# A helical minibinder against a fibronectin type-III domain of Tenascin-R

An arginine stands out among the aspartates and glutamates of this site on a fibronectin type-III domain of human Tenascin-R, an extracellular matrix protein of the nervous system. The strand that carries it continues through valine, alanine, glycine and isoleucine, placing nonpolar surface beside the charged groups.

Target sequence: PPEDLRVAGISDRSIELEWDGPMAVTEYVISYQPTALGGLQLQQRVPGDWSGVTITELEPGLTYNISVYAVISNILSLPITAKVATHLSTPQG

Starting minibinder sequence: MSAARRARTKARAVRFIEKNGIDASRRKILNRLKRFKATHKQYRKQGNKELARLFKDNVARWKVKLEAWKEYVARKAAQ

Folding the sequences together gives this model.
């Protein structure tokens, strides 16, 4: 499984993530959905030699449930998860 | 950072160095440290304690990777 999932950047419509992956990962599957909507799960795949991704086209001011899975030898790992909120379009103090 | 987490971080840094090469790995580690320190400062200035803490943790992690890089180079020089 991926390890040490970290937020490397946040904007109002994007979240940049980093992680450490084991050797021999074929690809990563990133699943994300807003916590408030429940039914709008999206996913993105990146090559297994990547250690991060920037998720784009997100809505401002929402909290997203994000799960990162590794595919190793055609087997999907357990995920590492995070909840990350995008910024509002106009920063609020 | 726990000793176990520190050891895992160093082990992964070694694999990263072996994949990317000594010079490229140093550049990538230092660039991430620079970005994360700046981002931590921005969130601290804004009073966002949660995000400031997260980016302080990012800085700590990448300092451990830099430490592993220095140890790796020292080991190669001794061979």
């Amino acid at each position: 499984p991926p390890e040490d999932l970290r937020v490397a950047g946040i904007s109002d419509r994007s979240i940049e993530l980093e992680w450490d992956g084991p050797m021999a990962v074929t690809e990563y599957v990133i699943s994300y959905q807003p916590t408030a909507l429940g039914g709008l799960q999206l996913q993105q795949r990146v090559p297994g030699d990547w250690s991060g991704v920037t998720i784009t086209e997100l809505e401002p001011g929402l909290t997203y449930n994000i799960s990162v899975y590794a595919v190793i030898s055609n087997i999907l790992s357990l995920p590492i998860t995070a909840k990350v909120a995008t910024h509002l379009s106009t920063p609020q103090g | 950072m726990s000793a176990a987490r520190r050891a895992r971080t160093k082990a992964r840094a070694v694999r990263f160095i072996e994949k990317n090469g000594i010079d490229a790995s140093r550049r990538k580690i230092l660039n991430r440290l620079k970005r994360f320190k700046a981002t931590h400062k921005q969130y601290r200035k804004q009073g966002n304690k949660e995000l400031a803490r997260l980016f302080k943790d990012n800085v700590a992690r990448w300092k451990v990777k830099l430490e592993a890089w220095k140890e790796y180079v020292a080991r190669k020089a001794a061979q």

Each trial mutates the current lead and is compared with it. All structures and outcomes come from computational assessment of the interface, and none is measured experimentally.

## Charged and nonpolar positions across the helices

Trial 1 combines Arg8Asn in binder helix 1 with Asn58Glu in helix 3, and it ranks worse than the starting design. Neither design can be placed reliably on the target, so contacts cannot explain the difference. Both mutations make the binder less positive, which may be unhelpful near an acidic site.

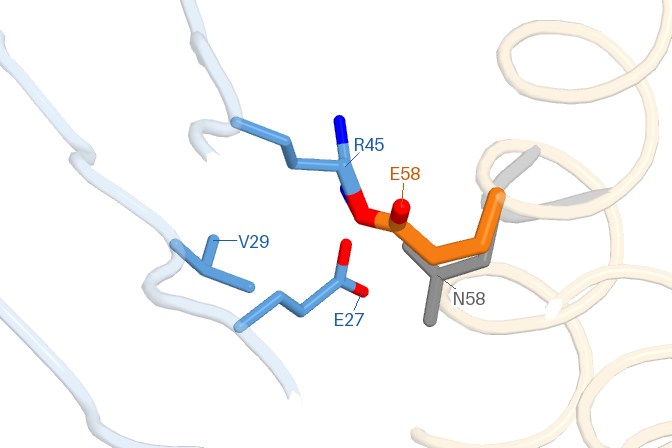
Asn58Glu is overlaid near target Glu27, Val29 and Arg45, with the old side chain in gray, the new one in orange and target residues in blue. The close-ups each come from a single predicted structure, whose polar contacts are dashed; a bond that most other predictions lack is treated as absent in the text.

In trial 2, Arg61Gln in helix 3 ranks worse. Glutamine remains polar but gives up the positive charge. The result belongs to this mutation alone, although the placement is still too uncertain to identify a lost partner.

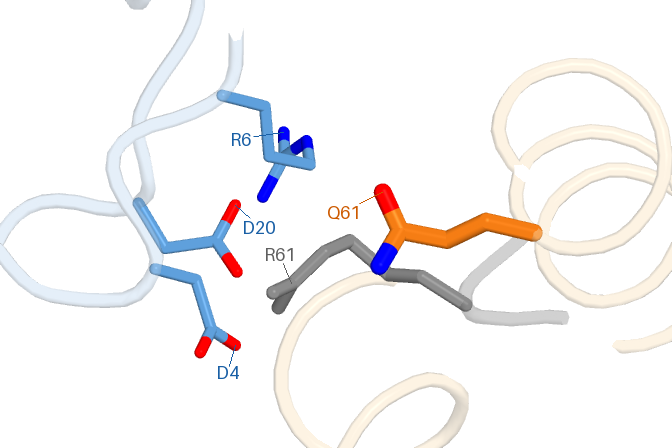
Arg61Gln is shown with target Asp4, Arg6 and Asp20.

Tyr43Thr in helix 2 and Leu51Met in helix 3 make up trial 3, which also ranks worse. An aromatic ring gives way to a short polar group, and a branched side chain to a more flexible one. There are no dependable contacts to show which matters.

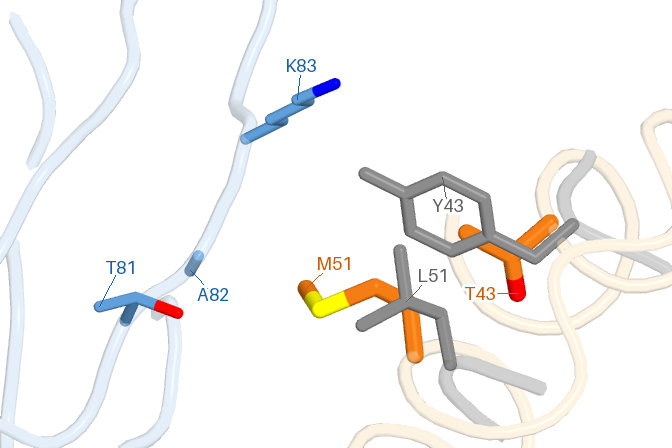
Tyr43Thr and Leu51Met are overlaid near target Thr81, Ala82 and Lys83.

With Arg32Ala in helix 2 and Leu51Val in helix 3, trial 4 ranks worse, leaving the starting design as the current lead. Both side chains shrink and a positive charge disappears, but the binder's position remains unresolved, as does the cause.

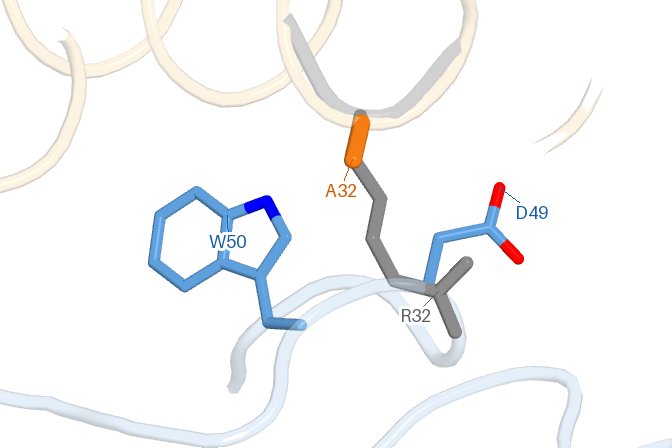
Arg32Ala is overlaid near target Asp49 and Trp50.

Trial 5 pairs Arg12Asn in helix 1 with Arg32Lys in helix 2 and ranks better. The model now settles into a defined arrangement, in which binder Asn12 hydrogen-bonds to Asp20 in a target loop and binder Lys32 forms salt bridges with the target's strand residues Glu16 and Glu18. No positive charge is added, so the benefit may lie in how the smaller side chains fit, though neither can be credited separately. Both mutations are carried forward.

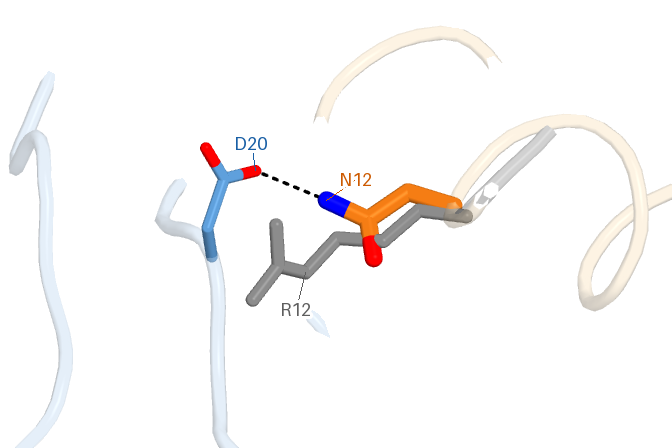
Arg12Asn is overlaid beside target Asp20.

## The target strands and the His87 loop

Asn58Glu and Arg61Gln, both in helix 3, rank far worse than the current lead in trial 6. In the lead, binder Asn58 hydrogen-bonds to the backbone of target Val7. Binder Arg61 forms a salt bridge with target Asp20 and lies against target Arg6 despite their like charges, a pairing that nearby acidic groups can make tolerable. The variant has no reliable placement, plausibly because it loses that salt bridge and brings a carboxylate up to the strand backbone.

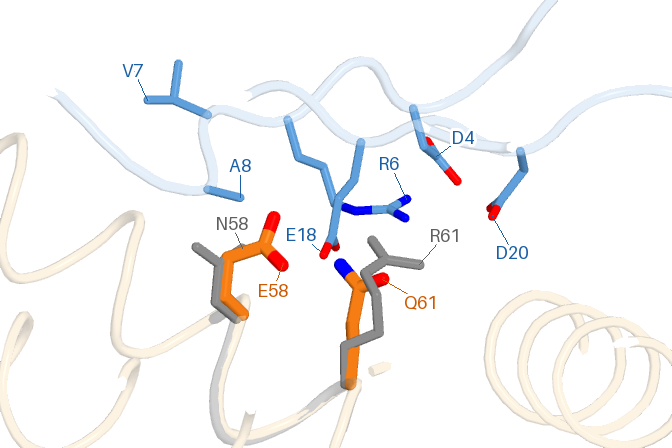
Asn58Glu and Arg61Gln are overlaid near target Arg6, Val7, Glu18 and Asp20.

Trial 7 joins Asn58Val to Arg61Gln and likewise ranks far worse, with the binder's position again uncertain. Valine's side chain cannot hydrogen-bond to target Val7, and glutamine cannot form a salt bridge with target Asp20. An added negative charge is therefore unnecessary for a large drop, but the shared Arg61Gln leaves the role of binder position 58 unsettled.

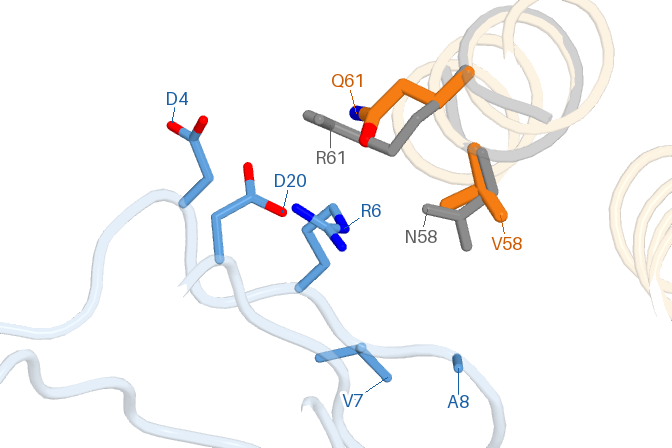
Asn58Val and Arg61Gln are overlaid near target Arg6, Val7 and Asp20.

When helix 2 receives Lys32Asn and Phe36Val in trial 8, the design ranks far worse. In the current lead, Lys32 pairs with target Glu16 and Glu18, while Phe36 rests on target Ala8 and Glu18. The variant adopts no clear orientation, and its shorter, neutral side chains probably sacrifice both charge pairing and packing.

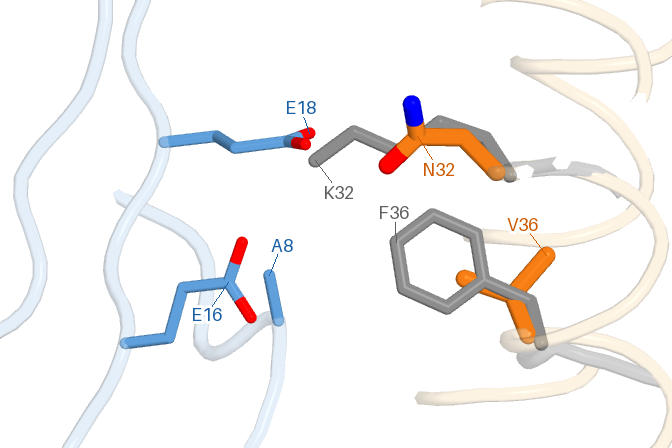
Lys32Asn and Phe36Val are overlaid near target Ala8, Glu16 and Glu18.

Trial 9, Tyr43Phe with Leu51Lys, ranks far worse. Binder Tyr43 had both hydrogen-bonded to and packed against His87 in a target loop, and binder Leu51 had covered target Ile10. Phenylalanine keeps the ring without the hydroxyl, while lysine puts a charge at a nonpolar contact. Either could explain why the modelled complex is no longer well defined.

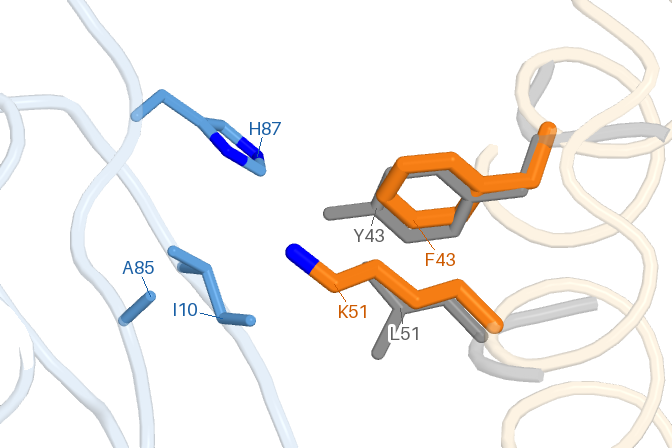
Tyr43Phe and Leu51Lys are overlaid near target Ile10, Ala85 and His87.

## Around target Val7

The single helix 3 mutation Leu54Gln ranks better in trial 10. Binder Leu54 had no persistent contact with the target, and Gln54 only grazes target Val7. Elsewhere, binder Phe55 comes to rest on Val7, while binder Arg8 loses its salt bridge with target Asp4. The gain may thus reflect a shift in how the helices sit more than any direct contribution from glutamine. Gln54 joins the current lead.

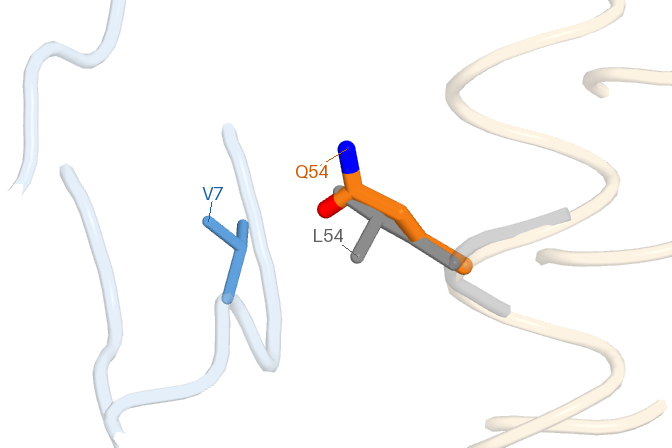
Leu54Gln is shown beside target Val7.

Trial 11 introduces Ala11Arg in helix 1 and Asn58Leu in helix 3, and the variant ranks far worse. Binder Ala11 had no stable target partner, whereas Asn58 hydrogen-bonded to the backbone of target Val7. Like valine and charged glutamate, leucine lacks a side-chain hydrogen-bond donor, which suggests that the amide matters. The variant cannot be positioned with confidence, however, and the bulky new arginine may share responsibility.

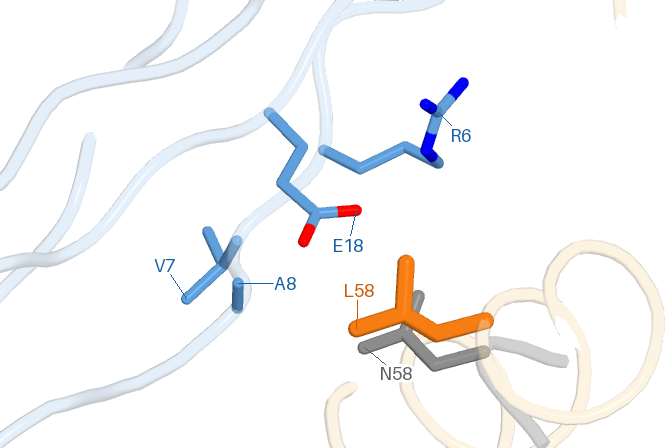
Asn58Leu is shown with target Arg6, Val7, Ala8 and Glu18.

## The Asp49 loop and the strand glutamates

Lys19Arg in helix 1 and Trp62Tyr in helix 3 together rank far better in trial 12. Binder Arg19 keeps the packing and salt bridge that lysine made with target Asp49, but loses the hydrogen bond to its backbone. Binder Tyr62, like the tryptophan before it, hydrogen-bonds to target Glu18 and lies against it. Such similar contacts do not explain so large a gain, and the individual effects are unknown. Both mutations are kept.

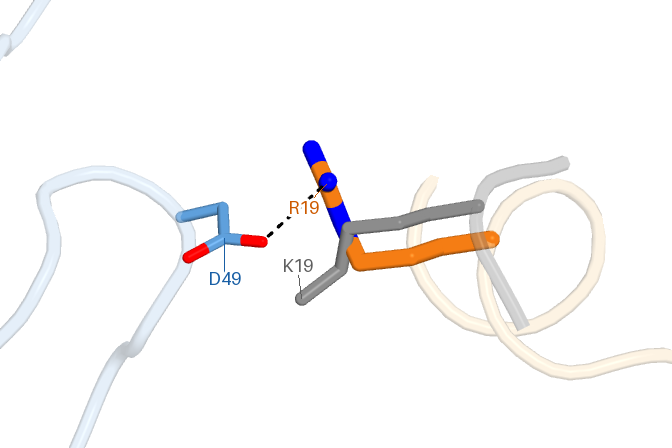
Lys19Arg is shown beside target Asp49.

In trial 13, the helix 2 mutation Arg35Asn ranks worse. Binder Arg35 forms a salt bridge with target Glu16 and a hydrogen bond to the backbone of target Ala8, while Asn35 makes no lasting contact. Arginine's reach and charge appear to let it link these parts of the target in a way that a short amide cannot.

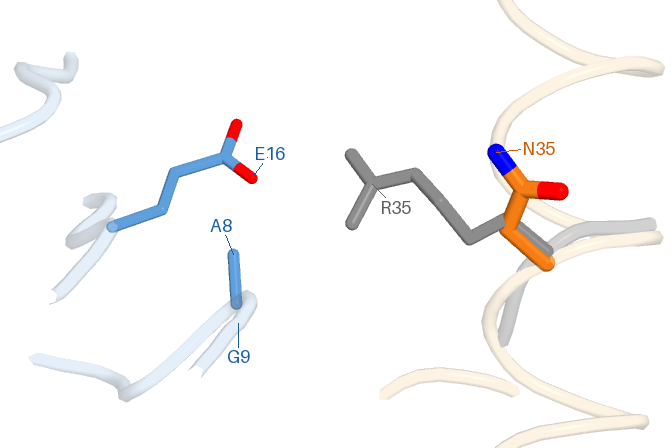
Arg35Asn is shown with target Ala8, Gly9 and Glu16.

Combining Arg35Glu with Phe55His in helix 3 gives trial 14, which ranks far worse. The charge reversal would set a carboxylate against target Glu16, where arginine had a salt bridge. Histidine offers a smaller, more polar ring where binder Phe55 covered target Val7 and Ala8. Both are plausible penalties, but the variant yields no trustworthy arrangement in which to check them.

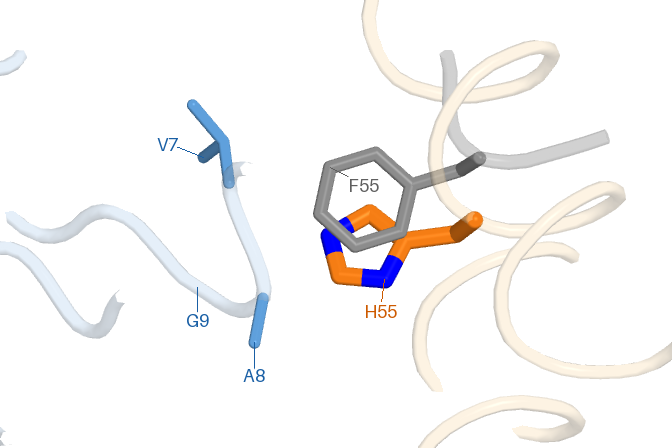
Phe55His is shown with target Val7, Ala8 and Gly9.

Trial 15 carries Lys32His and Gln54Ile and ranks far worse, again without a dependable placement. Histidine is shorter than lysine and mostly neutral, so it is unlikely to sustain the salt bridges with target Glu16 and Glu18. Isoleucine returns a nonpolar group to the fringe of target Val7, where glutamine already outranks leucine, so it may also contribute.

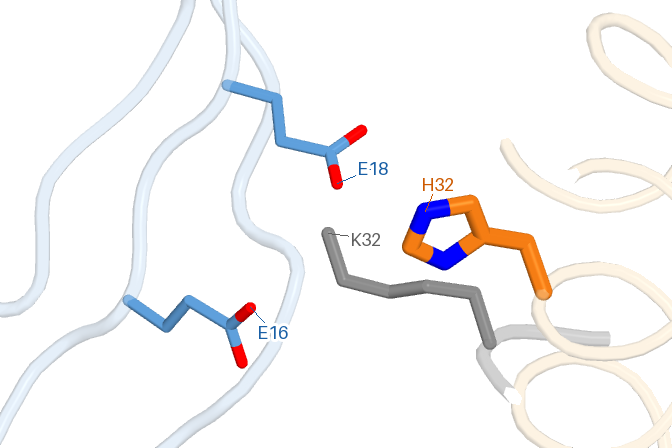
Lys32His is shown with target Glu16 and Glu18.

## Around target Ile10 and His87

On its own, Tyr43Arg in helix 2 ranks far worse in trial 16 and is not kept. The hydrogen bond and packing between binder Tyr43 and target His87 give way to glancing contacts with target Ile10 and His87. This spot seems to suit a rigid ring bearing a hydroxyl, a reading consistent with the paired mutations to threonine and phenylalanine.

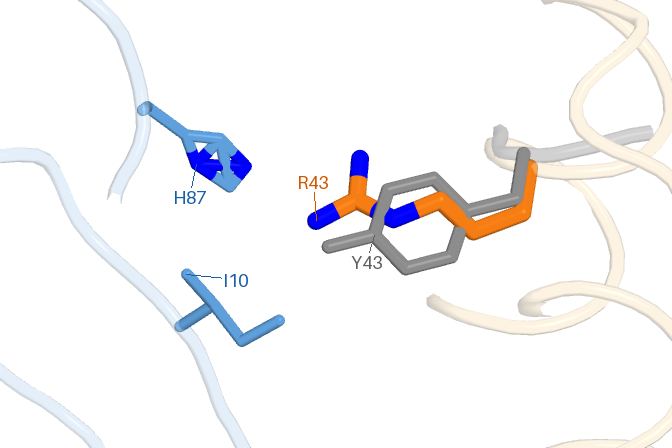
Tyr43Arg is shown with target Ile10 and His87.

## The whole interface

The best design overall is that of trial 12, which carries Arg12Asn, Lys19Arg, Arg32Lys, Leu54Gln and Trp62Tyr. It ranks far better than the starting design, and its interface is predicted with confidence.

Final minibinder sequence: MSAARRARTKANAVRFIERNGIDASRRKILNKLKRFKATHKQYRKQGNKELARQFKDNVARYKVKLEAWKEYVARKAAQ

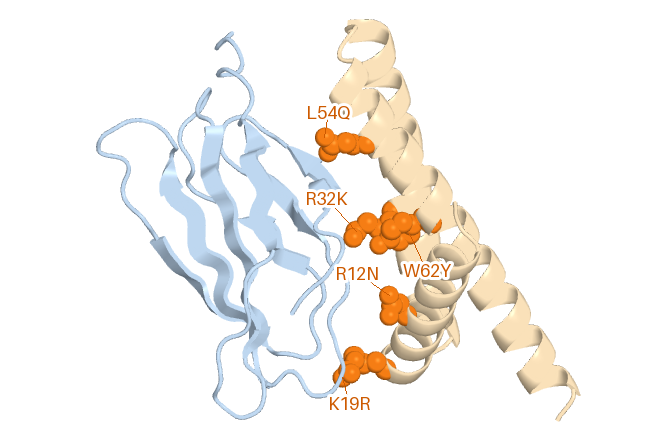
The final complex is shown with the target in pale blue, the binder in pale orange and side chains that differ from the start as orange spheres.

The predictions favor long, basic binder side chains opposite the target's acidic residues: Arg8 at target Asp20, Arg19 at Asp49, Lys32 at Glu16 and Glu18, Arg35 at Glu16, and Arg61 at Asp4, alongside target Arg6. Single mutations support Arg35 and Arg61 most directly.

They also favor neutral hydrogen-bonding groups, with binder Asn12 at target Asp20, Asn58 at the Val7 backbone, Tyr62 at Glu18 and, most clearly, Tyr43 at His87. Nonpolar packing comes from binder Phe36 on target Ala8, Phe55 on Val7 and Ala8, and Leu51 on Ile10, although these positions are varied only in pairs. At peripheral binder position 54, glutamine is preferred to leucine.

The predictions disfavor short or acidic replacements for the basic side chains that reach the target glutamates, and probably also the loss of the amide at binder position 58 or polar groups over the nonpolar patch. Positive charge is favored where it meets an acidic partner, but it is no substitute for the tyrosine facing target His87.